Student: An arginine stands out among the methionines and leucines of this helical site. The target is a YbaB/EbfC family nucleoid-associated protein from Chloroflexota, and the binder is a 91-residue minibinder.

Target: MSRQKNKPNKLSKGAGGIKGKFKQIQQLKQMQEEMKKTRSALAKEVVTVVSSEGGVTIEITGDQRVENILISKEFFASVDAKSLEDVLVKSVNEAIEQSQSLAASRLEKLTSGLGLGLS

Starting binder: DLIEFLESLFEFLRKGGLSELALELKYYKNEFEDEDDEDDEEDLFVDFIHFLQKFFKYAIKNGGNPQEVFKFMSSFEKLMEEFIEALEKQQ

A model of the two together, with the target as the first chain:
């Protein structure tokens, strides 16, 4: 789309003059900072999922990077490879779902916080 | 840059089968390209930010690749910085 209209110096409302522009600029800066904080936090936040029988633990970040898989020695000794594989598939899928829920919750908080910050 | 960002996001939505969000994105693209009314461009941008935040949440919940979503968030954060700088220079 190379034929867009020229955008002259009409990026702001004229209401209130300099004071109105300053408030809107501060509002936009606050929104940017909150988005940046949310994105950065999700990359570092870890969700822990434990299988129903307790033998497998998955640690996953809010951006779905698996940080750790722990298999207890007791559980490992009590199952064969097929049973372990089945529990792992279930546990990893649950970890992905919880990671997605965490990300959605943080984005919901961001949306709500921006609404409150705007007023 | 904003229009390029919107085109990239539209392709992402189209490939992901999120056609309802793609239509809402097309509305914002048309509004930003058509500035004849010009009286509420800042309010339009704030409304667009709210839409994008709902979009990121929805895309993550519906199986979108979170790494791609965060990449779009980062790109939009840069666009916000450019827009803020433009407003500051017009004081």
């Amino acid at each position: 789309m190379s034929r867009q209209k020229n955008k002259p110096n009409k990026l702001s409302k004229g209401a209130g003059g300099i004071k109105g522009k300053f408030k809107q600029i501060q509002q936009l800066k606050q929104m940017q900072e909150e988005m940046k904080k949310t994105r950065s936090a999700l990359a570092k936040e870890v969700v822990t999922v434990v299988s129903s029988e307790g033998g497998v633990t998955i640690e996953i970040t809010g951006d779905q990077r698996v940080e750790n898989i722990l298999i207890s020695k007791e559980f490992f000794a009590s199952v064969d490879a097929k049973s372990l594989e089945d529990v792992l598939v279930k546990s990893v899928n649950e970890a992905i779902e919880q990671s997605q829920s965490l990300a959605a919750s943080r984005l919901e908080k961001l949306t709500s916080g921006l609404g409150l910050g705007l007023s | 840059d904003l229009i390029e960002f919107l085109e990239s996001l539209f392709e992402f939505l189209r490939k992901g089968g999120l056609s309802e969000l793609a239509l809402e994105l097309k509305y914002y693209k048309n509004e930003f390209e058509d500035e004849d009314d010009e009286d509420d461009e800042e309010d339009l941008f704030v409304d667009f930010i709210h839409f994008l935040q709902k979009f990121f949440k929805y895309a993550i919940k519906n199986g979108g690749n979170p790494q791609e979503v965060f990449k779009f968030m980062s790109s939009f954060e840069k666009l916000m910085e450019e827009f803020i700088e433009a407003l500051e220079k017009q004081q």

Tutor: That is target Arg39. Every structure and binding effect here, however plausible, is computed rather than measured. Substitutions are always in the binder, and each variant is compared with the reference, the best design so far.

Student: Met73, in binder helix 4, rests against target Leu107. Does Met73Glu gain or lose affinity?

Tutor: It is predicted to lose affinity, and no reliable pose emerges. A charge is probably costly beside that leucine.

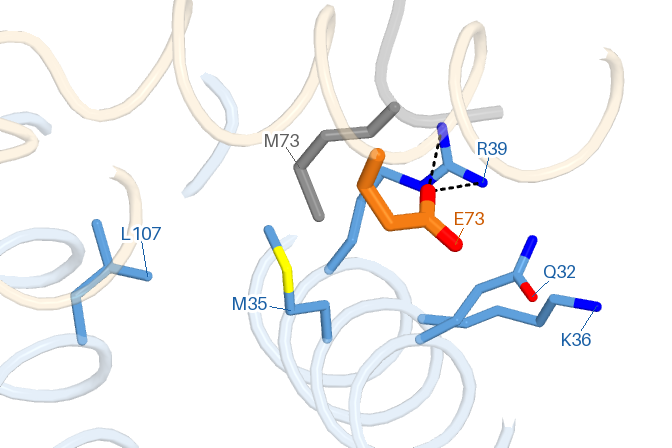
Met73Glu near target Met35, Arg39 and Leu107, with old side chains gray, new ones orange and target residues blue. Dashes in these pictures mark polar contacts in a single prediction; the text counts only contacts that most of the models share.

Student: What is your verdict on Glu38Asn, Val46Leu, Phe70Asp and Glu77Ala together? The first two positions have no steady contact. Phe70 touches target Arg39, Leu42 and Asp63; Glu77 touches Gln32, Met35 and Lys36 and forms a salt bridge with Arg39.

Tutor: A predicted hindrance, with no dependable pose. Losing the salt bridge or putting an acid near target Asp63 could each be responsible.

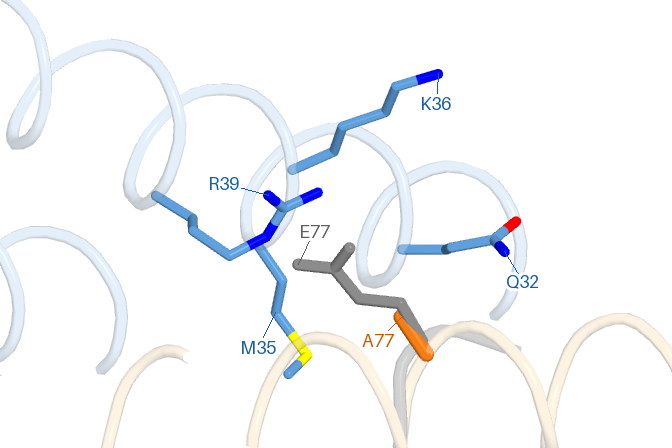
Glu77Ala laid onto the earlier pose, with target Gln32, Met35, Lys36 and Arg39.

Student: Suppose Glu35Gln, Asp39Lys, Glu42Asp and Phe45Tyr are introduced. Only Phe45, against target Leu28, and Glu42, grazing Gln24, make contact. What happens?

Tutor: Probably little change in predicted binding, so the reference stays. The pose shifts, Tyr45 meets target Gln24, and Asp42 skims the glycine-rich stretch. Binder Leu52 gains target Met31, perhaps offsetting the lost packing.

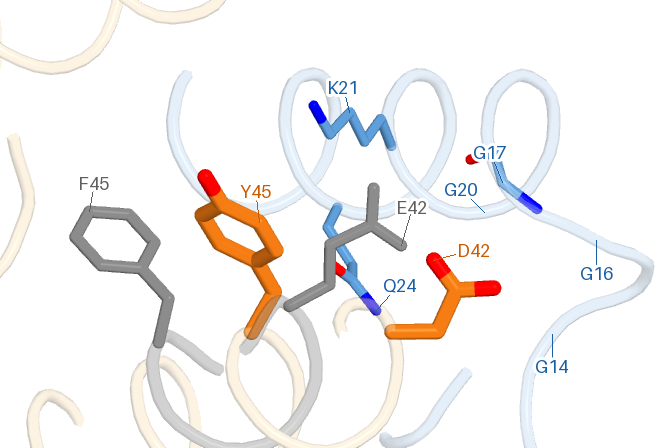
Glu42Asp and Phe45Tyr near target Gly17, Lys21 and Gln24, with the old binder laid onto the new pose.

Student: Ile49 in helix 3 contacts target Leu28 and Met31, while terminal Gln91 brushes Lys21 and Ile25. Is Ile49Ser with Gln91Ile a poorer binder?

Tutor: No, an equivalent one by prediction, and it is not kept. In a shifted pose, Ser49 grazes target Leu114 and Ile91 lies against Ile25. Binder Phe48 and Leu52 take over target Leu28 and Met31, which may compensate.

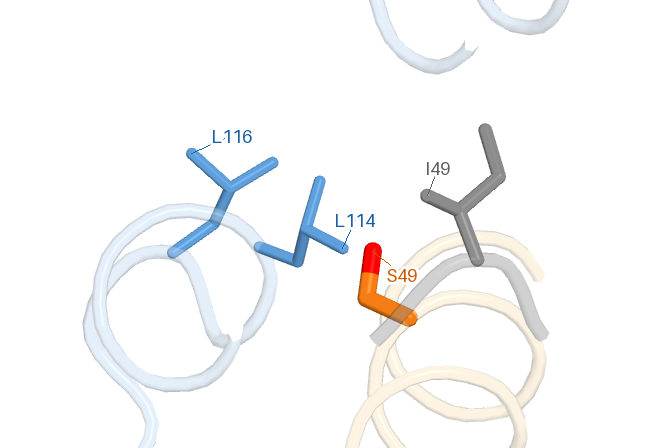
Ile49Ser near target Leu114 and Leu116, with the old binder laid onto the new pose.

Student: Briefly, what is the expected effect of Pro66Ala, Leu87Ile and Glu88Lys? Pro66 has no steady partner, the other two touch target Ile25, and Glu88 pairs with Lys29.

Tutor: They are expected to diminish binding, and the pose is uncertain. Lysine facing target Lys29 would turn attraction into repulsion, though that substitution is not isolated.

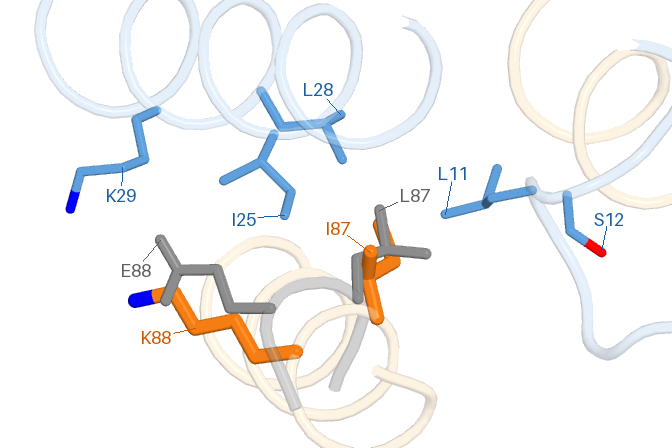
Leu87Ile and Glu88Lys near target Ile25, Leu28 and Lys29.

Student: Gln53 in helix 3 just reaches target Leu114, and Leu87 sits on Ile25. Does Gln53Ile with Leu87Ile gain or lose affinity?

Tutor: It gains predicted affinity and becomes the reference. The pose shifts, Ile53 settles on target Leu110, and Ile87 keeps Ile25. A nonpolar side chain plausibly suits those leucines better than an amide, but either substitution may contribute.

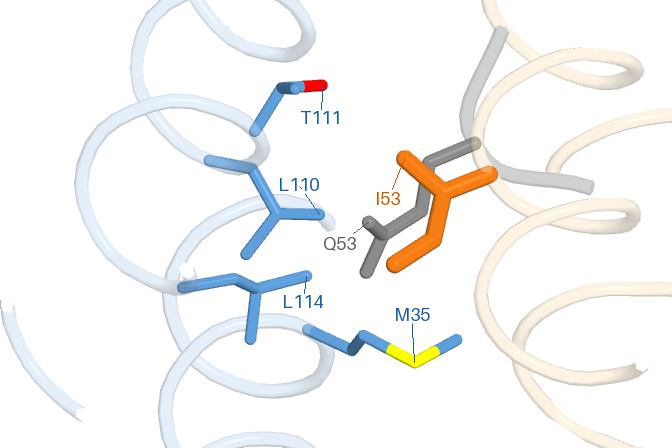
Gln53Ile near target Met35, Leu110, Thr111 and Leu114.

Student: What is the verdict on Phe56Tyr, Glu77Gln, Ala86Val and Gln91His? Phe56 grazes target Met35 and Leu107, Glu77 pairs with Arg39, Ala86 has no steady contact, and Gln91 brushes Lys21.

Tutor: A large hindrance in the prediction, with no trustworthy pose. Glutamine keeps glutamate's shape but lacks its charge, so the salt bridge is a suspect among these substitutions.

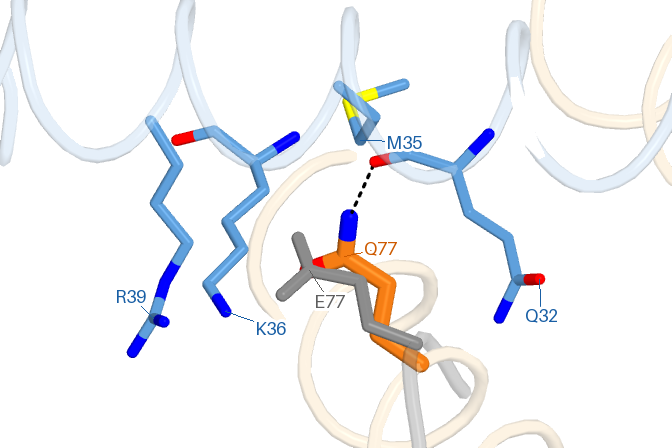
Glu77Gln with target Gln32, Met35, Lys36 and Arg39.

Student: Suppose we take Glu77Trp, Ile84Gln and Glu88Ser. The glutamates pair with target Arg39 and Lys29, respectively, and Ile84 covers Leu28 and Lys29. What happens?

Tutor: Predicted binding weakens greatly, and no convincing pose remains. Both salt bridges go and a hydrophobic contact turns polar, so the blame cannot be apportioned.

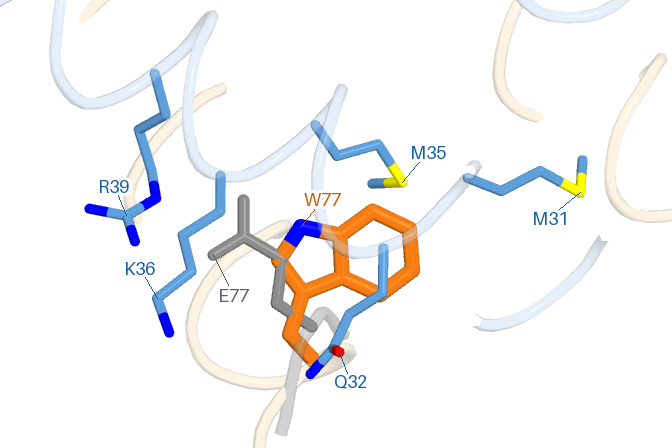
Glu77Trp laid onto the earlier pose, near target Met35, Lys36 and Arg39.

Student: Gln91 only brushes target Lys21. Is Gln91Ile alone a poorer binder than the reference?

Tutor: No, it is modelled as a better binder, and it is the new reference. Ile91 lies against target Lys21 and Ile25, probably extending the hydrophobic contact. The pose also shifts, letting binder Asp39 and Glu42 form salt bridges with target Lys21.

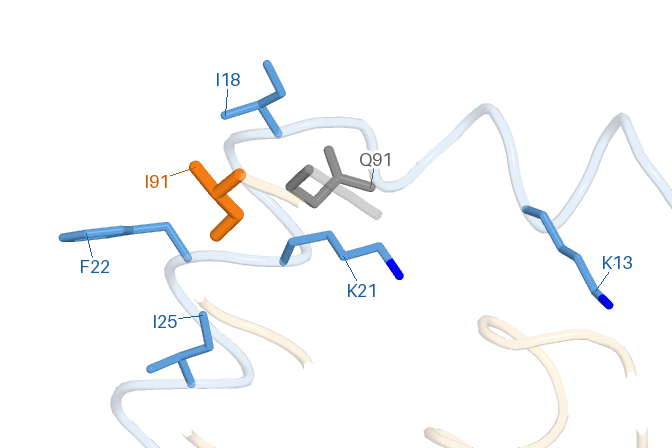
Gln91Ile near target Ile18, Lys21, Phe22 and Ile25.

Student: What is the expected effect of Asn65Pro? Asn65, in the loop before helix 4, has no steady target contact.

Tutor: It is expected to diminish binding. Pro65 makes no steady contact either, but binder Phe76 loses target Met35. Proline may restrict the loop and disturb the following helix.

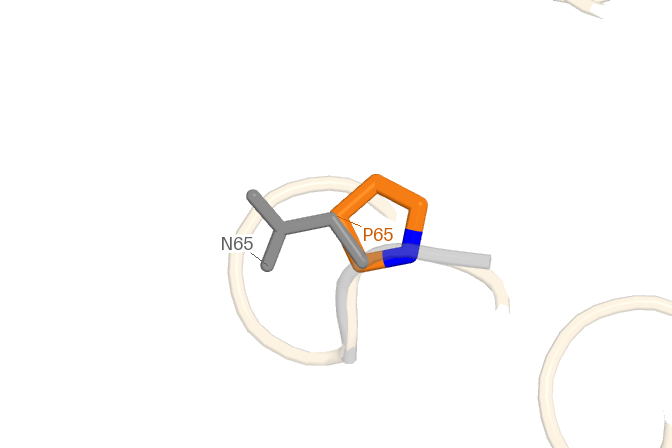
Asn65Pro, with no target residue close enough to be drawn.

Student: Lys57 touches target Leu107 and pairs with Glu108, Gln67 skims Asp63, Gln64 and Arg65, and Phe70 contacts Arg39, Leu42 and Asp63. Do Lys57Ala, Gln67Asn and Phe70Leu gain or lose affinity?

Tutor: They gain predicted affinity and all carry forward. Ala57 keeps target Leu107, Asn67 grazes Asp63, and Leu70 retains all of phenylalanine's partners. Binder Lys61 takes over target Glu108, Pro66 gains Ala103, and Met73 gains Met35. Smaller side chains may let the helices seat more closely.

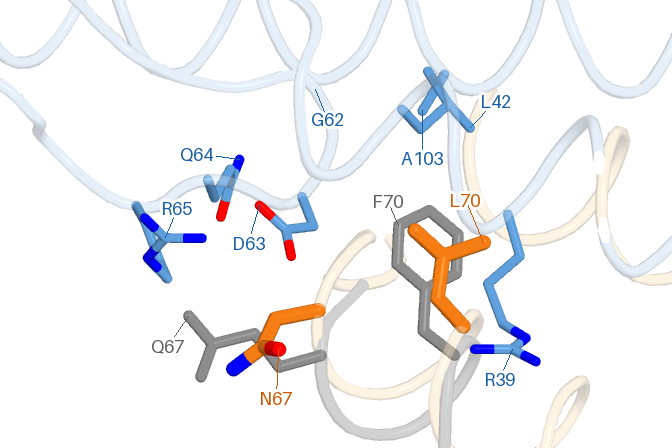
Phe70Leu and Gln67Asn near target Arg39, Leu42, Asp63 and Gln64.

Student: Ile49 now contacts target Met31. What is your verdict on Ile49Ser alone?

Tutor: A predicted help, so the reference takes it. Ser49 still touches target Met31, binder Phe45 and Val46 gain Leu28, and Asp43 hydrogen-bonds to Gln24, although some contacts farther along helix 3 go. Reduced bulk may let the neighbors approach. Its earlier pairing with Gln91Ile is neutral, so the benefit seems to depend on the surrounding design.

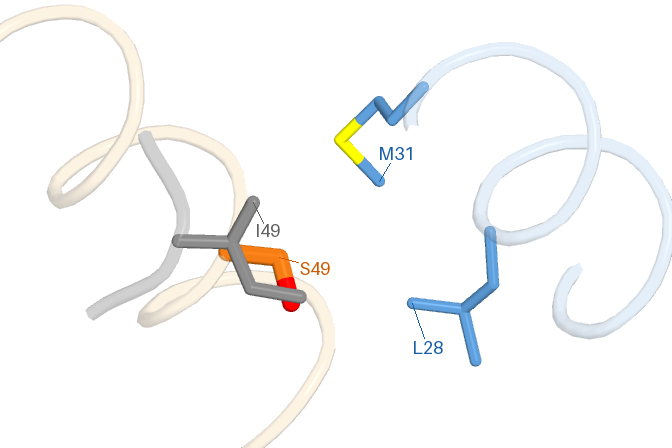
Ile49Ser with target Leu28 and Met31.

Student: Suppose Asp43Val, Gly64Val, Pro66Ala and Glu81Gln are introduced. Asp43, Gly64's backbone and Glu81 hydrogen-bond to target Gln24, Gln100 and Gln32, respectively; Pro66 touches Gln64, Gln100 and Ala103. What happens?

Tutor: Predicted binding improves, giving a new reference. Val43 only grazes target Gln24, while Val64 and Gln81 preserve their hydrogen bonds. Ala66 adds a backbone bond to target Gln100, and Asn65 bonds to target Gln64. Replacing proline frees a backbone NH, which may help, though Pro66Ala is not isolated.

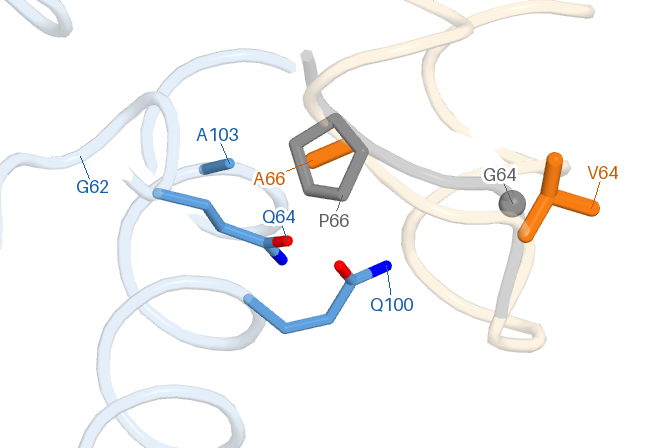
Pro66Ala and Gly64Val near target Gln64, Gln100 and Ala103.

Student: Asp34 grazes target Arg3, Phe45 rests on Leu28, and Leu70 contacts Arg39, Leu42 and Asp63. Is the variant with Asp34Tyr, Phe45Asn and Leu70Phe a poorer binder?

Tutor: Yes, poorer by prediction. Tyr34 has no steady contact, Asn45 scarcely reaches target Gln24 and Leu28, and Phe70 keeps the same partners. The pose shifts and both salt bridges to target Lys21 disappear. Those losses and the thinner cover over Leu28 are plausible causes.

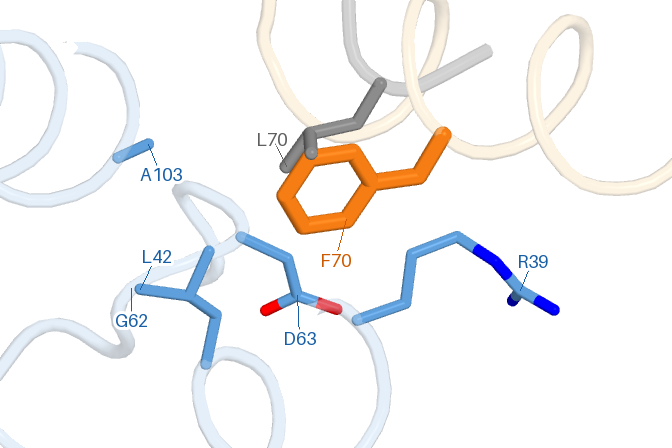
Leu70Phe near target Arg39, Leu42 and Asp63.

Student: What is the expected effect of Phe12Asp, in helix 1, where there is no steady target contact?

Tutor: It is expected to diminish binding. Asp12 also stays clear of the target, yet binder Asp39 loses target Lys21 and Met80 loses Met35, while other contacts form. The interface does not explain this directly; the charge may unsettle the binder's core.

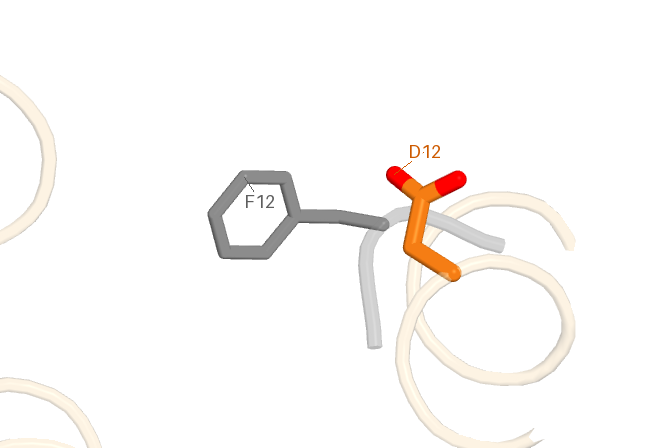
Phe12Asp, with the old binder laid onto the new pose and no target residue close enough to be drawn.

Student: Asp36 pairs with target Lys7, Ser49 touches Met31, Met80 spans Leu28, Met31, Gln32 and Met35, and Ile84 covers Leu28 and Lys29. Do Asp36Asn, Ser49Ala, Met80Phe and Ile84Met gain or lose affinity?

Tutor: They lose predicted affinity. Asn36 gives up the salt bridge. The others keep their partners and Met84 adds target Gln32, but binder Ile53 trades target Met31 for Leu107 and Thr111. The missing charge or added bulk could be responsible.

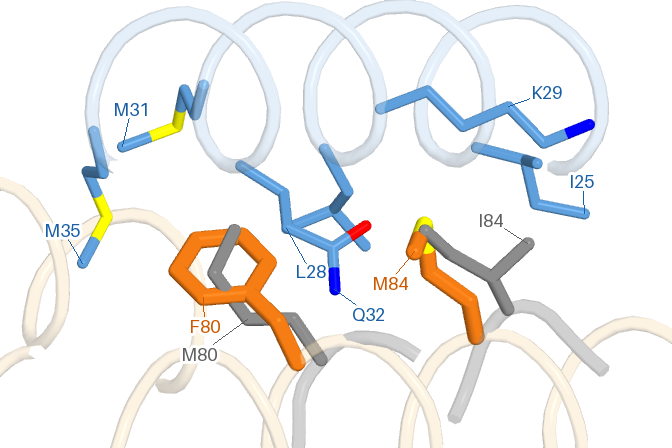
Met80Phe and Ile84Met near target Leu28, Met31, Gln32 and Met35.

Student: Which design is best overall?

Tutor: The standing reference, carrying Asp43Val, Ile49Ser, Gln53Ile, Lys57Ala, Gly64Val, Pro66Ala, Gln67Asn, Phe70Leu, Glu81Gln, Leu87Ile and Gln91Ile. It is predicted to bind far better than the start, with a confidently modelled interface.

Final binder: DLIEFLESLFEFLRKGGLSELALELKYYKNEFEDEDDEDDEEVLFVDFSHFLIKFFAYAIKNGVNANEVLKFMSSFEKLMQEFIEAIEKQI

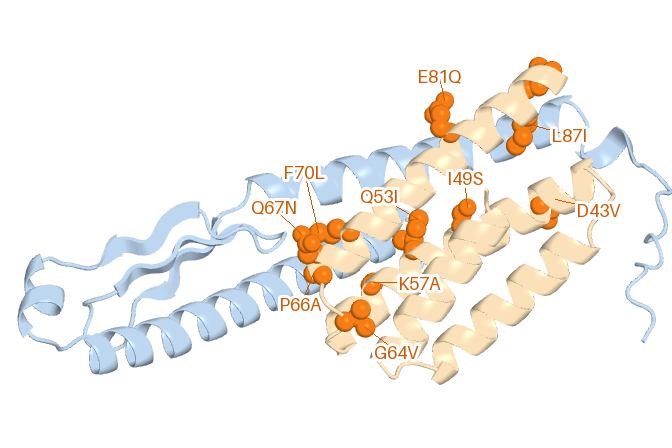
The whole final complex, target pale blue and binder pale orange, with side chains that differ from the start as orange spheres.

Student: So what does this target want from a binder?

Tutor: The predictions favor nonpolar coverage from helices 3 and 4. Binder Phe45, Val46, Met80 and Ile84 cover target Leu28; Ile53 meets Met31, Met35 and Leu110; Ile60 and Met73 meet Leu107; Leu70 meets Leu42; and Ile87 and Ile91 reach the patch around Lys21 and Ile25. Small side chains suit binder positions 49 and 57, and the backbone at 64 and 66 bonds to target Gln100.

They also favor matching charges: binder Glu77 for target Arg39, Glu88 for Lys29, Asp39 and Glu42 for Lys21, Asp36 for Lys7, and Lys61 for Glu108. Every variant replacing Glu77 or Glu88 fares worse, though always alongside other substitutions. The clearest things to avoid, each predicted to hurt on its own, are glutamate at binder position 73, proline at 65 and aspartate at 12.